# A minibinder for shikimate kinase

The target is shikimate kinase from an unclassified Bdellovibrionales bacterium, an enzyme that phosphorylates shikimate on the route to aromatic amino acids. The site is built mostly from helices and loops, with both charged and hydrophobic patches.

Target sequence: MIVFLCGFSGAGKTYLLKNLKQSTTDTNWCFFDLDEEIEKQNGVPIWQIVNESGISHFRKLETLQLKKVLKETVSNNCLVALGGGTLDLNFELIENTAEAKLVWLDISFERCFARISGDNLRPLVILGKEKLEQLYVQRCANYQKADLILSKSQIENVKKLNQLIDLLK

Starting minibinder, 64 residues: QKVLNFETKQDFIEMLEHARAGNPILRWIREELKKRGVDPEAFFALLGKEPMKALAEFRRLMAQ

Predicted starting complex, target first:
């Protein structure tokens, strides 16, 4: 079984993944944060990869890393947090994966934007809030195809991995 | 060395989206501009309106 967490940047995918990893002692489950794996393999943050090599290069690295994670699902159950844009080029790869389930962390753009901006709210509003919102809306086209859609309150109530799995039944 | 090298406005938007909580790109730009006595808010306004012109100006400042 493989479960993918999707949602926009700032939706809390990494936070949920880490909390569920800490709540389980089951050695039959592997936990991957795709963006963290890409940063680990490349030794730099993703924004620097995009800045230096462009978004198209990053998307190639993203697809390669996703395929590496999928090889782990042959022998293990996996929970995988995707990047905010992973589905843009990889929805069909994930949809065609046997025993795959997609879970959308349905957090509003405003909450995602607040988490992305941090202390830089005013300049980020000037630079690209409207463009980031357009990107959010575009990406929701794939997120909404998820097998399970979780609201903010539902996400907060998922404390153990088994609770998430039960919701997928 | 960190340098702004994005080639398109779309690359910049994707960089902003991939900058997780606290947006380290904007903090870094602000710090570099302050070191050079440049008003970060004026620069951010230019960057939002005309990103390729702003990129060229930032590169010129960083080369000093």
């Amino acid at each position: 079984m493989i479960v993918f967490l999707c949602g926009f940047s700032g939706a809390g995918k990494t936070y949920l993944l880490k909390n569920l990893k800490q709540s389980t002692t089951d050695t039959n489950w592997c936990f991957f944060d795709l963006d963290e794996e890409i940063e680990k393999q490349n030794g730099v943050p993703i924004w620097q990869i995009v800045n230096e090599s462009g978004i198209s290069h990053f998307r190639k690295l993203e697809t390669l890393q996703l395929k590496k994670v999928l090889k782990e699902t042959v022998s293990n159950n996996c929970l995988v947090a995707l990047g905010g844009g992973t589905l843009d080029l990889n929805f069909e790869l994930i949809e065609n994966t046997a025993e795959a389930k997609l879970v959308w962390l349905d957090i509003s753009f405003e909450r995602c934007f607040a988490r992305i901006s941090g202390d830089n709210l005013r300049p980020l509003v000037i630079l690209g809030k409207e463009k980031l919102e357009q990107l959010y809306v575009q990406r929701c086209a794939n997120y909404q195809k998820a097998d399970l859609i979780l609201s903010k309150s539902q996400i907060e109530n998922v404390k153990k991995l088994n609770q998430l799995i039960d919701l997928l039944k | 060395q960190k340098v702004l090298n994005f080639e398109t406005k779309q690359d910049f938007i994707e960089m902003l989206e991939h900058a997780r909580a606290g947006n380290p790109i904007l903090r870094w730009i602000r710090e570099e501009l302050k070191k050079r006595g440049v008003d970060p808010e004026a620069f951010f306004a230019l960057l939002g309106k005309e990103p390729m012109k702003a990129l060229a100006e930032f590169r010129r400042l960083m080369a000093q």

All structures and binding effects here are computed, and only experiments could confirm them. Each mutant is made from the incumbent, the best binder so far, and compared with it.

## The binder's loops and first helix

Do F6→H and R20→K together reduce affinity for the target? Yes, predicted affinity falls. In the incumbent, F6 hydrogen-bonds through its backbone to target N51, and R20 forms a salt bridge with target E39. The mutant cannot be placed reliably, so its contacts are unknown, and neither edit can be blamed alone.

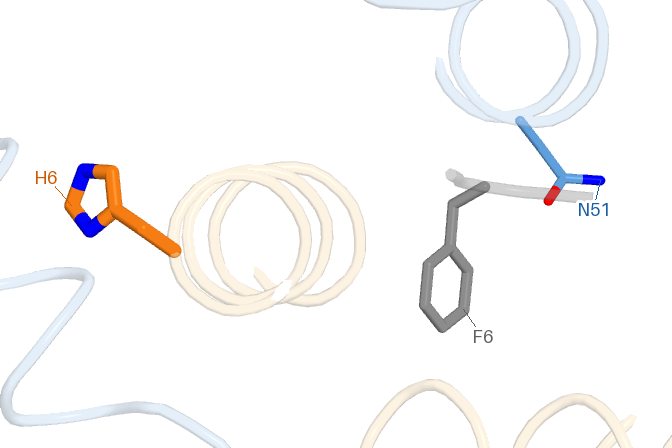
F6→H overlaid on the incumbent's pose near target N51, with the old side chain gray, the new one orange and the target blue. In every panel, a dashed line is a polar contact in that particular model; the text goes by what most predictions agree on, which may be fewer bonds.

Where does H18→D stand relative to the incumbent? Ahead in predicted binding, so the edit is kept. Histidine rested against target I46 and F58, whereas aspartate lies near target D35, a like charge that hardly explains a gain. The benefit may come from an accompanying shift in pose: binder N5 now pairs backbones with target N51 and touches target S53, while binder F6 meets target V50.

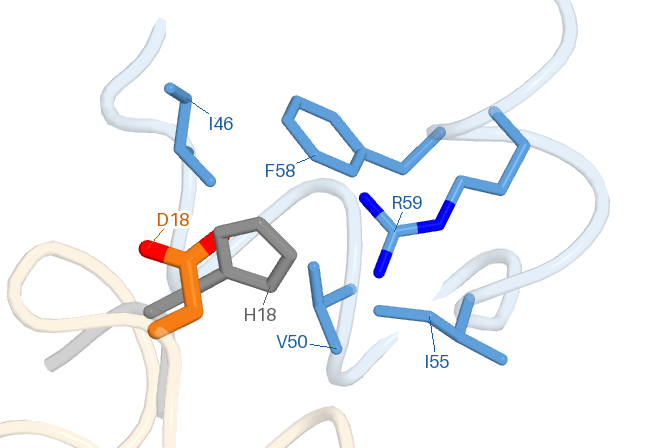
H18→D with target I46, V50, I55, F58 and R59.

Does R20→L push affinity up or down? Sharply down, by prediction. This loop arginine forms salt bridges with target E36 and E39, lies against target D35 and I46, and pairs backbones with target W47. No dependable pose emerges with leucine, probably because it has no charge to offer the acidic patch.

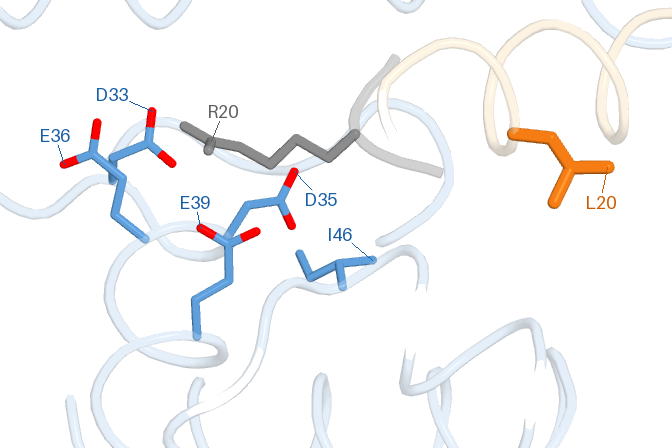
R20→L overlaid on the incumbent's pose, with target D33, D35, E36, E39 and I46.

Should we expect M15→F to boost binding? No, expect a decline. Methionine in the first helix only grazes target V50 and I55, while phenylalanine presses on target W47 and V50. Other hydrophobic contacts appear too, but binder N5 loses its backbone pairing with target N51, suggesting that the ring fits at the loop's expense.

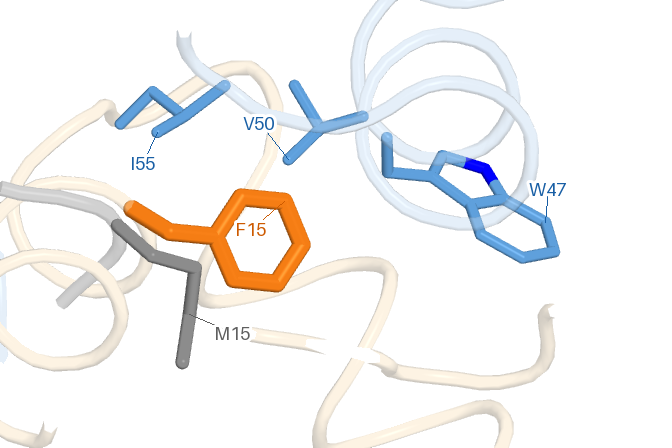
M15→F beside target W47, V50 and I55.

## The helices and the N-terminal loop

Does N23→M reduce affinity? No, it raises predicted affinity and is carried forward. Asparagine in the second helix hydrogen-bonded to the backbone of target I116 and touched target L121. Methionine gives up that bond but reaches both L121 and L124 on the target. A flexible, nonpolar chain plausibly suits these leucines better.

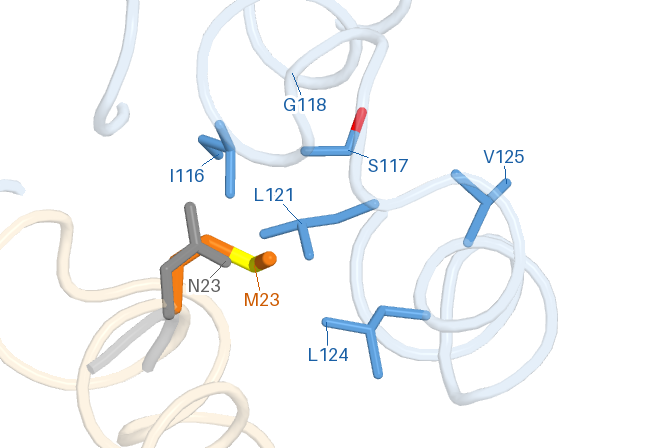
N23→M among target I116, L121, L124 and V125.

Where does the mutant with L4→T and I25→Y stand? Far behind the incumbent in modelled binding. Threonine preserves the loop's backbone bonds to target N51. In the second helix, tyrosine retains target W47 and N51 but loses target V50, and binder N5 also sheds its hydrogen bonds to target N51 and E52. The larger ring may disturb this corner, though the two edits cannot be separated.

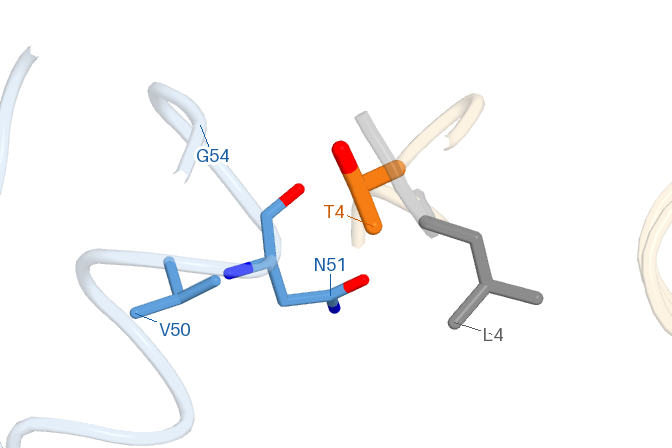
L4→T near target V50, N51 and G54.

Which way does E41→M move affinity? Neither way, the prediction suggests, so the incumbent stays. Glutamate in the third helix brushes target P123, and methionine settles against it more fully. That extra contact apparently counts for little.

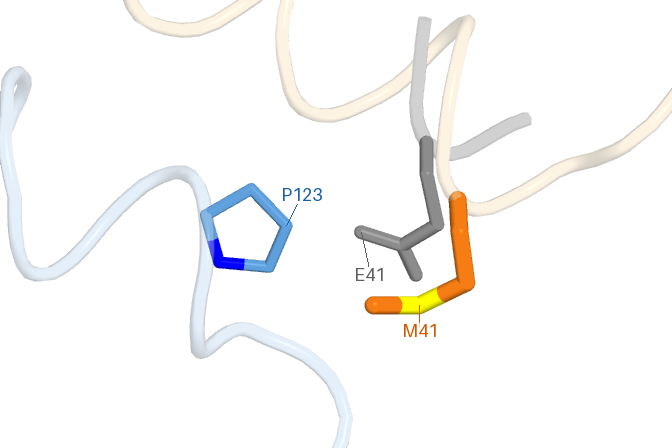
E41→M beside target P123.

Should L16→Y with R27→K improve binding? No, expect a steep decline. Leucine in the first helix lightly touches target I116 and L132, whereas tyrosine leans on target L124, L127 and L132. Binder position 27 has no lasting contact with either side chain. Binder E17 loses a hydrogen bond to target S9, perhaps displaced by its bulkier neighbor, but neither edit is tested alone.

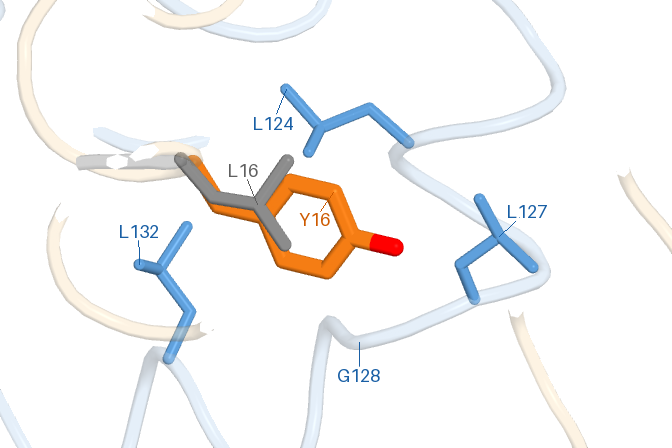
L16→Y with target L124, L127, G128 and L132.

## The charged patches and the backbone pairing

Does R20→L reduce affinity now that the binder carries M23? Yes, the predicted loss is again large. Arginine still bridges to target E36 and E39 in the incumbent, and the leucine mutant again has no trustworthy placement. The methionine evidently cannot compensate.

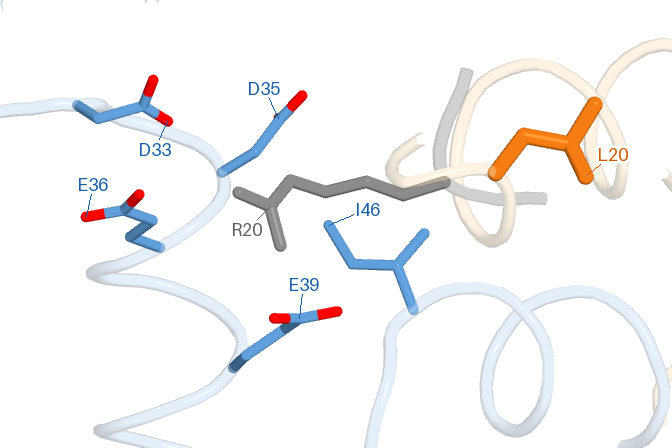
R20→L superimposed on the incumbent's pose, near target D33, D35, E36, E39 and I46.

How does E17→M compare with the incumbent? It trails in computed binding. This first-helix glutamate hydrogen-bonds to target S9, forms a salt bridge with target R139, and lies against target F8 and L135. Methionine offers only nonpolar contact with target L132 and L135, which seems a poor trade for the polar network.

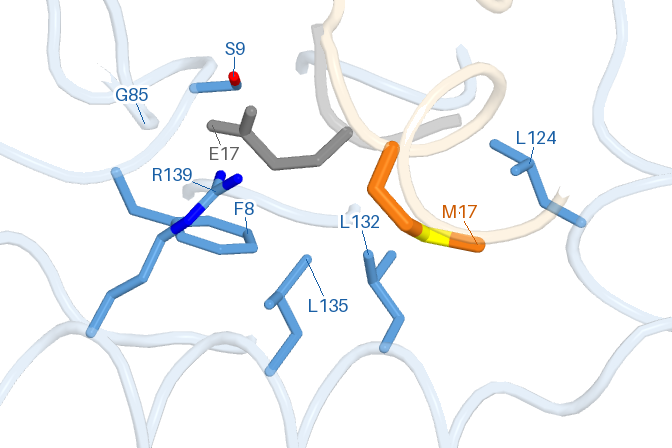
E17→M among target F8, S9, L132, L135 and R139.

Does L4→Y send affinity up or down? Down, as modelled. Tyrosine keeps the backbone pairing with target N51 and adds contact with target E52, S53 and G54. However, its other bond to target N51 disappears, as does the bond from binder N5 to target E52. These hydrogen bonds may be worth more than the added surface.

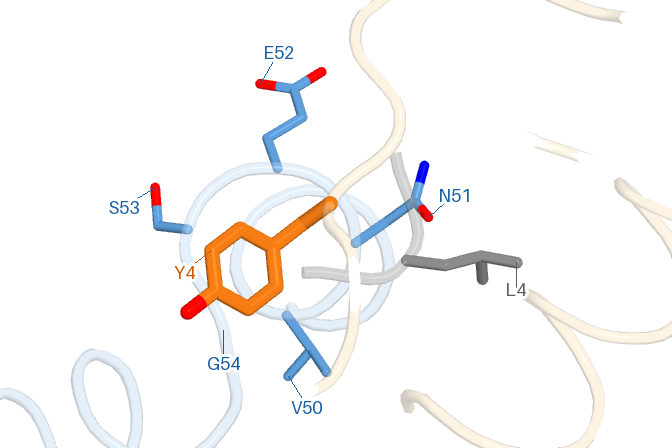
L4→Y along target V50, N51, E52, S53 and G54.

Can we expect a boost from R20→D? No, expect a severe drop. Arginine's salt bridges to target E36 and E39 and its backbone bond to target W47 vanish, leaving aspartate just skimming target S9. The acidic patch probably repels it. Together with the leucine results, this points to a need for positive charge.

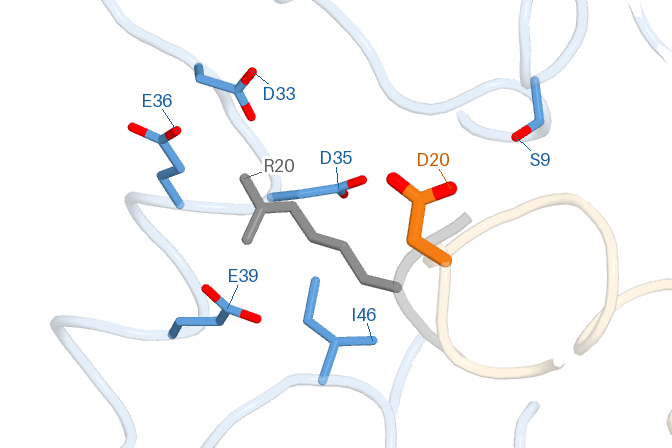
R20→D with target S9, D33, D35, E36, E39 and I46.

## The hydrophobic patches and their edges

Do F6→L and A19→P reduce affinity? No, together they raise predicted affinity, and both loop edits join the incumbent. Leucine touches target V50 more lightly than phenylalanine did, while proline sits against target S9, which alanine hardly reached. Binder E14 and M15 also gain contact with target I55. Proline may stiffen its loop, or leucine may let the helix settle closer, but the credit belongs to the pair.

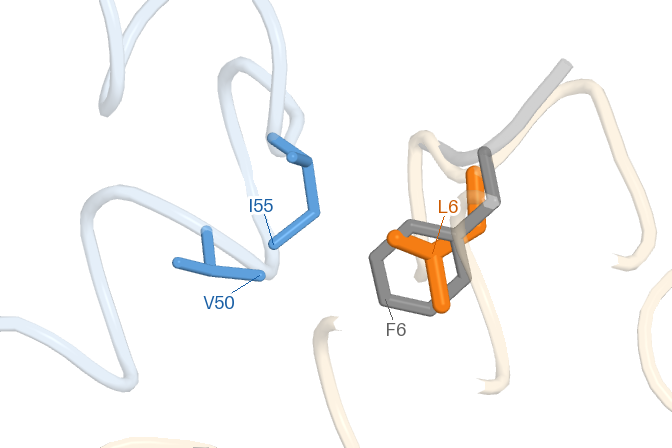
F6→L beside target V50 and I55.

Where does F44→V stand? Level with the incumbent in predicted binding, so it is not kept. Phenylalanine in the third helix grazes target P123 and L127. Valine makes firmer contact with the latter, but binder M23 loses target L121, and the changes may cancel.

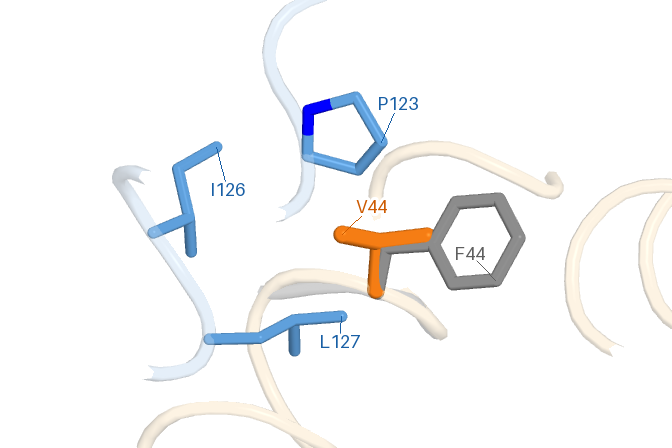
F44→V near target P123, I126 and L127.

Do F12→Y and A45→K push affinity up or down? Neither direction, as computed, and the incumbent stands. Either ring at binder position 12 only brushes target L127. Lysine in the third helix just reaches target I126, where alanine had no persistent contact. Such glancing contacts probably contribute little.

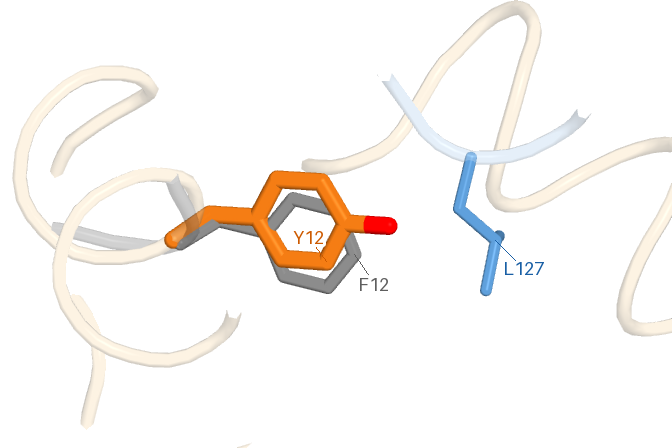
F12→Y beside target L127.

Is Q10→I likely to boost binding? No, a large decline is predicted. Glutamine in the first helix makes only faint contact with target L135 and Q138, yet the isoleucine mutant has no reliable pose. The contacts do not explain this result.

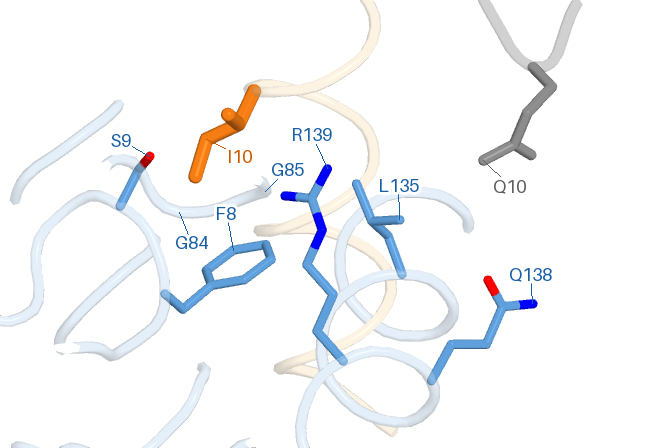
Q10→I overlaid on the incumbent's pose, near target F8, S9, L135, Q138 and R139.

## The face of the second helix

Do M23→Q and I25→F reduce affinity? Yes, greatly, according to the prediction. Glutamine trades target L121 and L124 for a hydrogen bond to the backbone of target I116. Phenylalanine loses isoleucine's hold on target W47, V50 and N51, and binder L4 no longer pairs backbones with target N51. Either edit could be responsible.

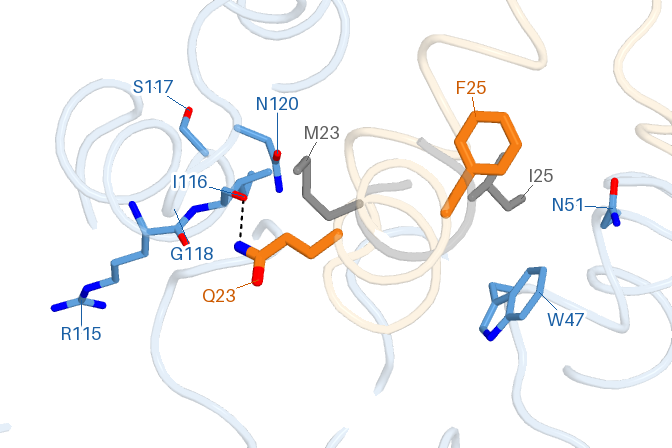
M23→Q and I25→F with target W47, N51, I116 and N120.

Where does M23→A with I25→F stand? Far behind the incumbent in predicted binding. Alanine touches target N120 instead of the two leucines, phenylalanine merely skims target W47 and N51, and binder L4 again loses its backbone pairing. Every mutant with a ring at binder position 25 fares badly, which suggests a poor fit there, although each carries a second edit.

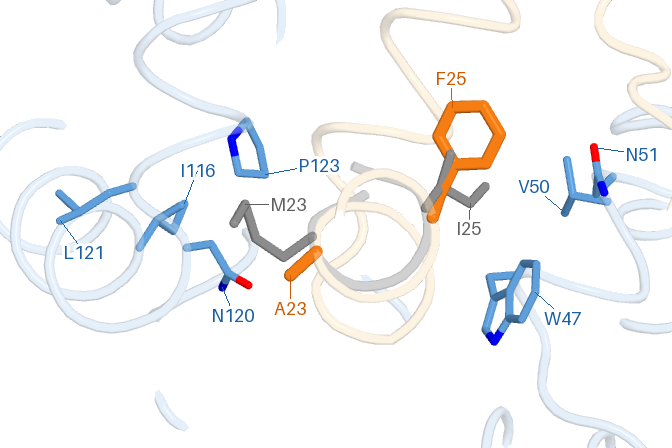
I25→F and M23→A with target W47, V50, N51, N120 and L121.

## The interface as a whole

The best design carries F6→L, H18→D, A19→P and N23→M. It is predicted to bind far better than the start, and its interface is modelled with confidence.

Final sequence: QKVLNLETKQDFIEMLEDPRAGMPILRWIREELKKRGVDPEAFFALLGKEPMKALAEFRRLMAQ

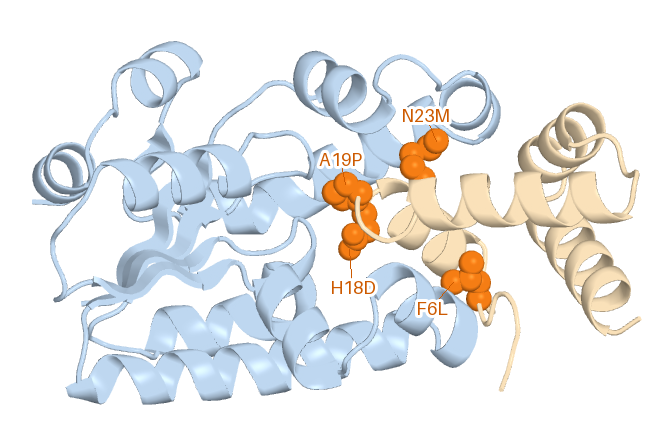
The final complex, with the target pale blue, the binder pale orange and side chains that differ from the start as orange spheres.

The predictions favor two charged anchors on the binder: arginine at position 20, facing target E36 and E39, and glutamate at 17, engaging target S9 and R139. They also favor a binder loop whose positions 4 and 5 pair backbones with target N51. On the second helix, methionine at 23 suits target L121 and L124, and isoleucine at 25 fits target W47, V50 and N51. Aspartate is preferred to histidine at binder position 18, possibly through the pose it allows, and binder L6 and P19 are favored as a pair.

The predictions argue against making either anchor nonpolar, reversing the charge at binder position 20, or putting isoleucine at 10. They also disfavor the aromatic rings tried at binder positions 4 and 15 and, less certainly, 16 and 25. In each of those mutants, the added bulk comes with lost hydrogen bonds to the target.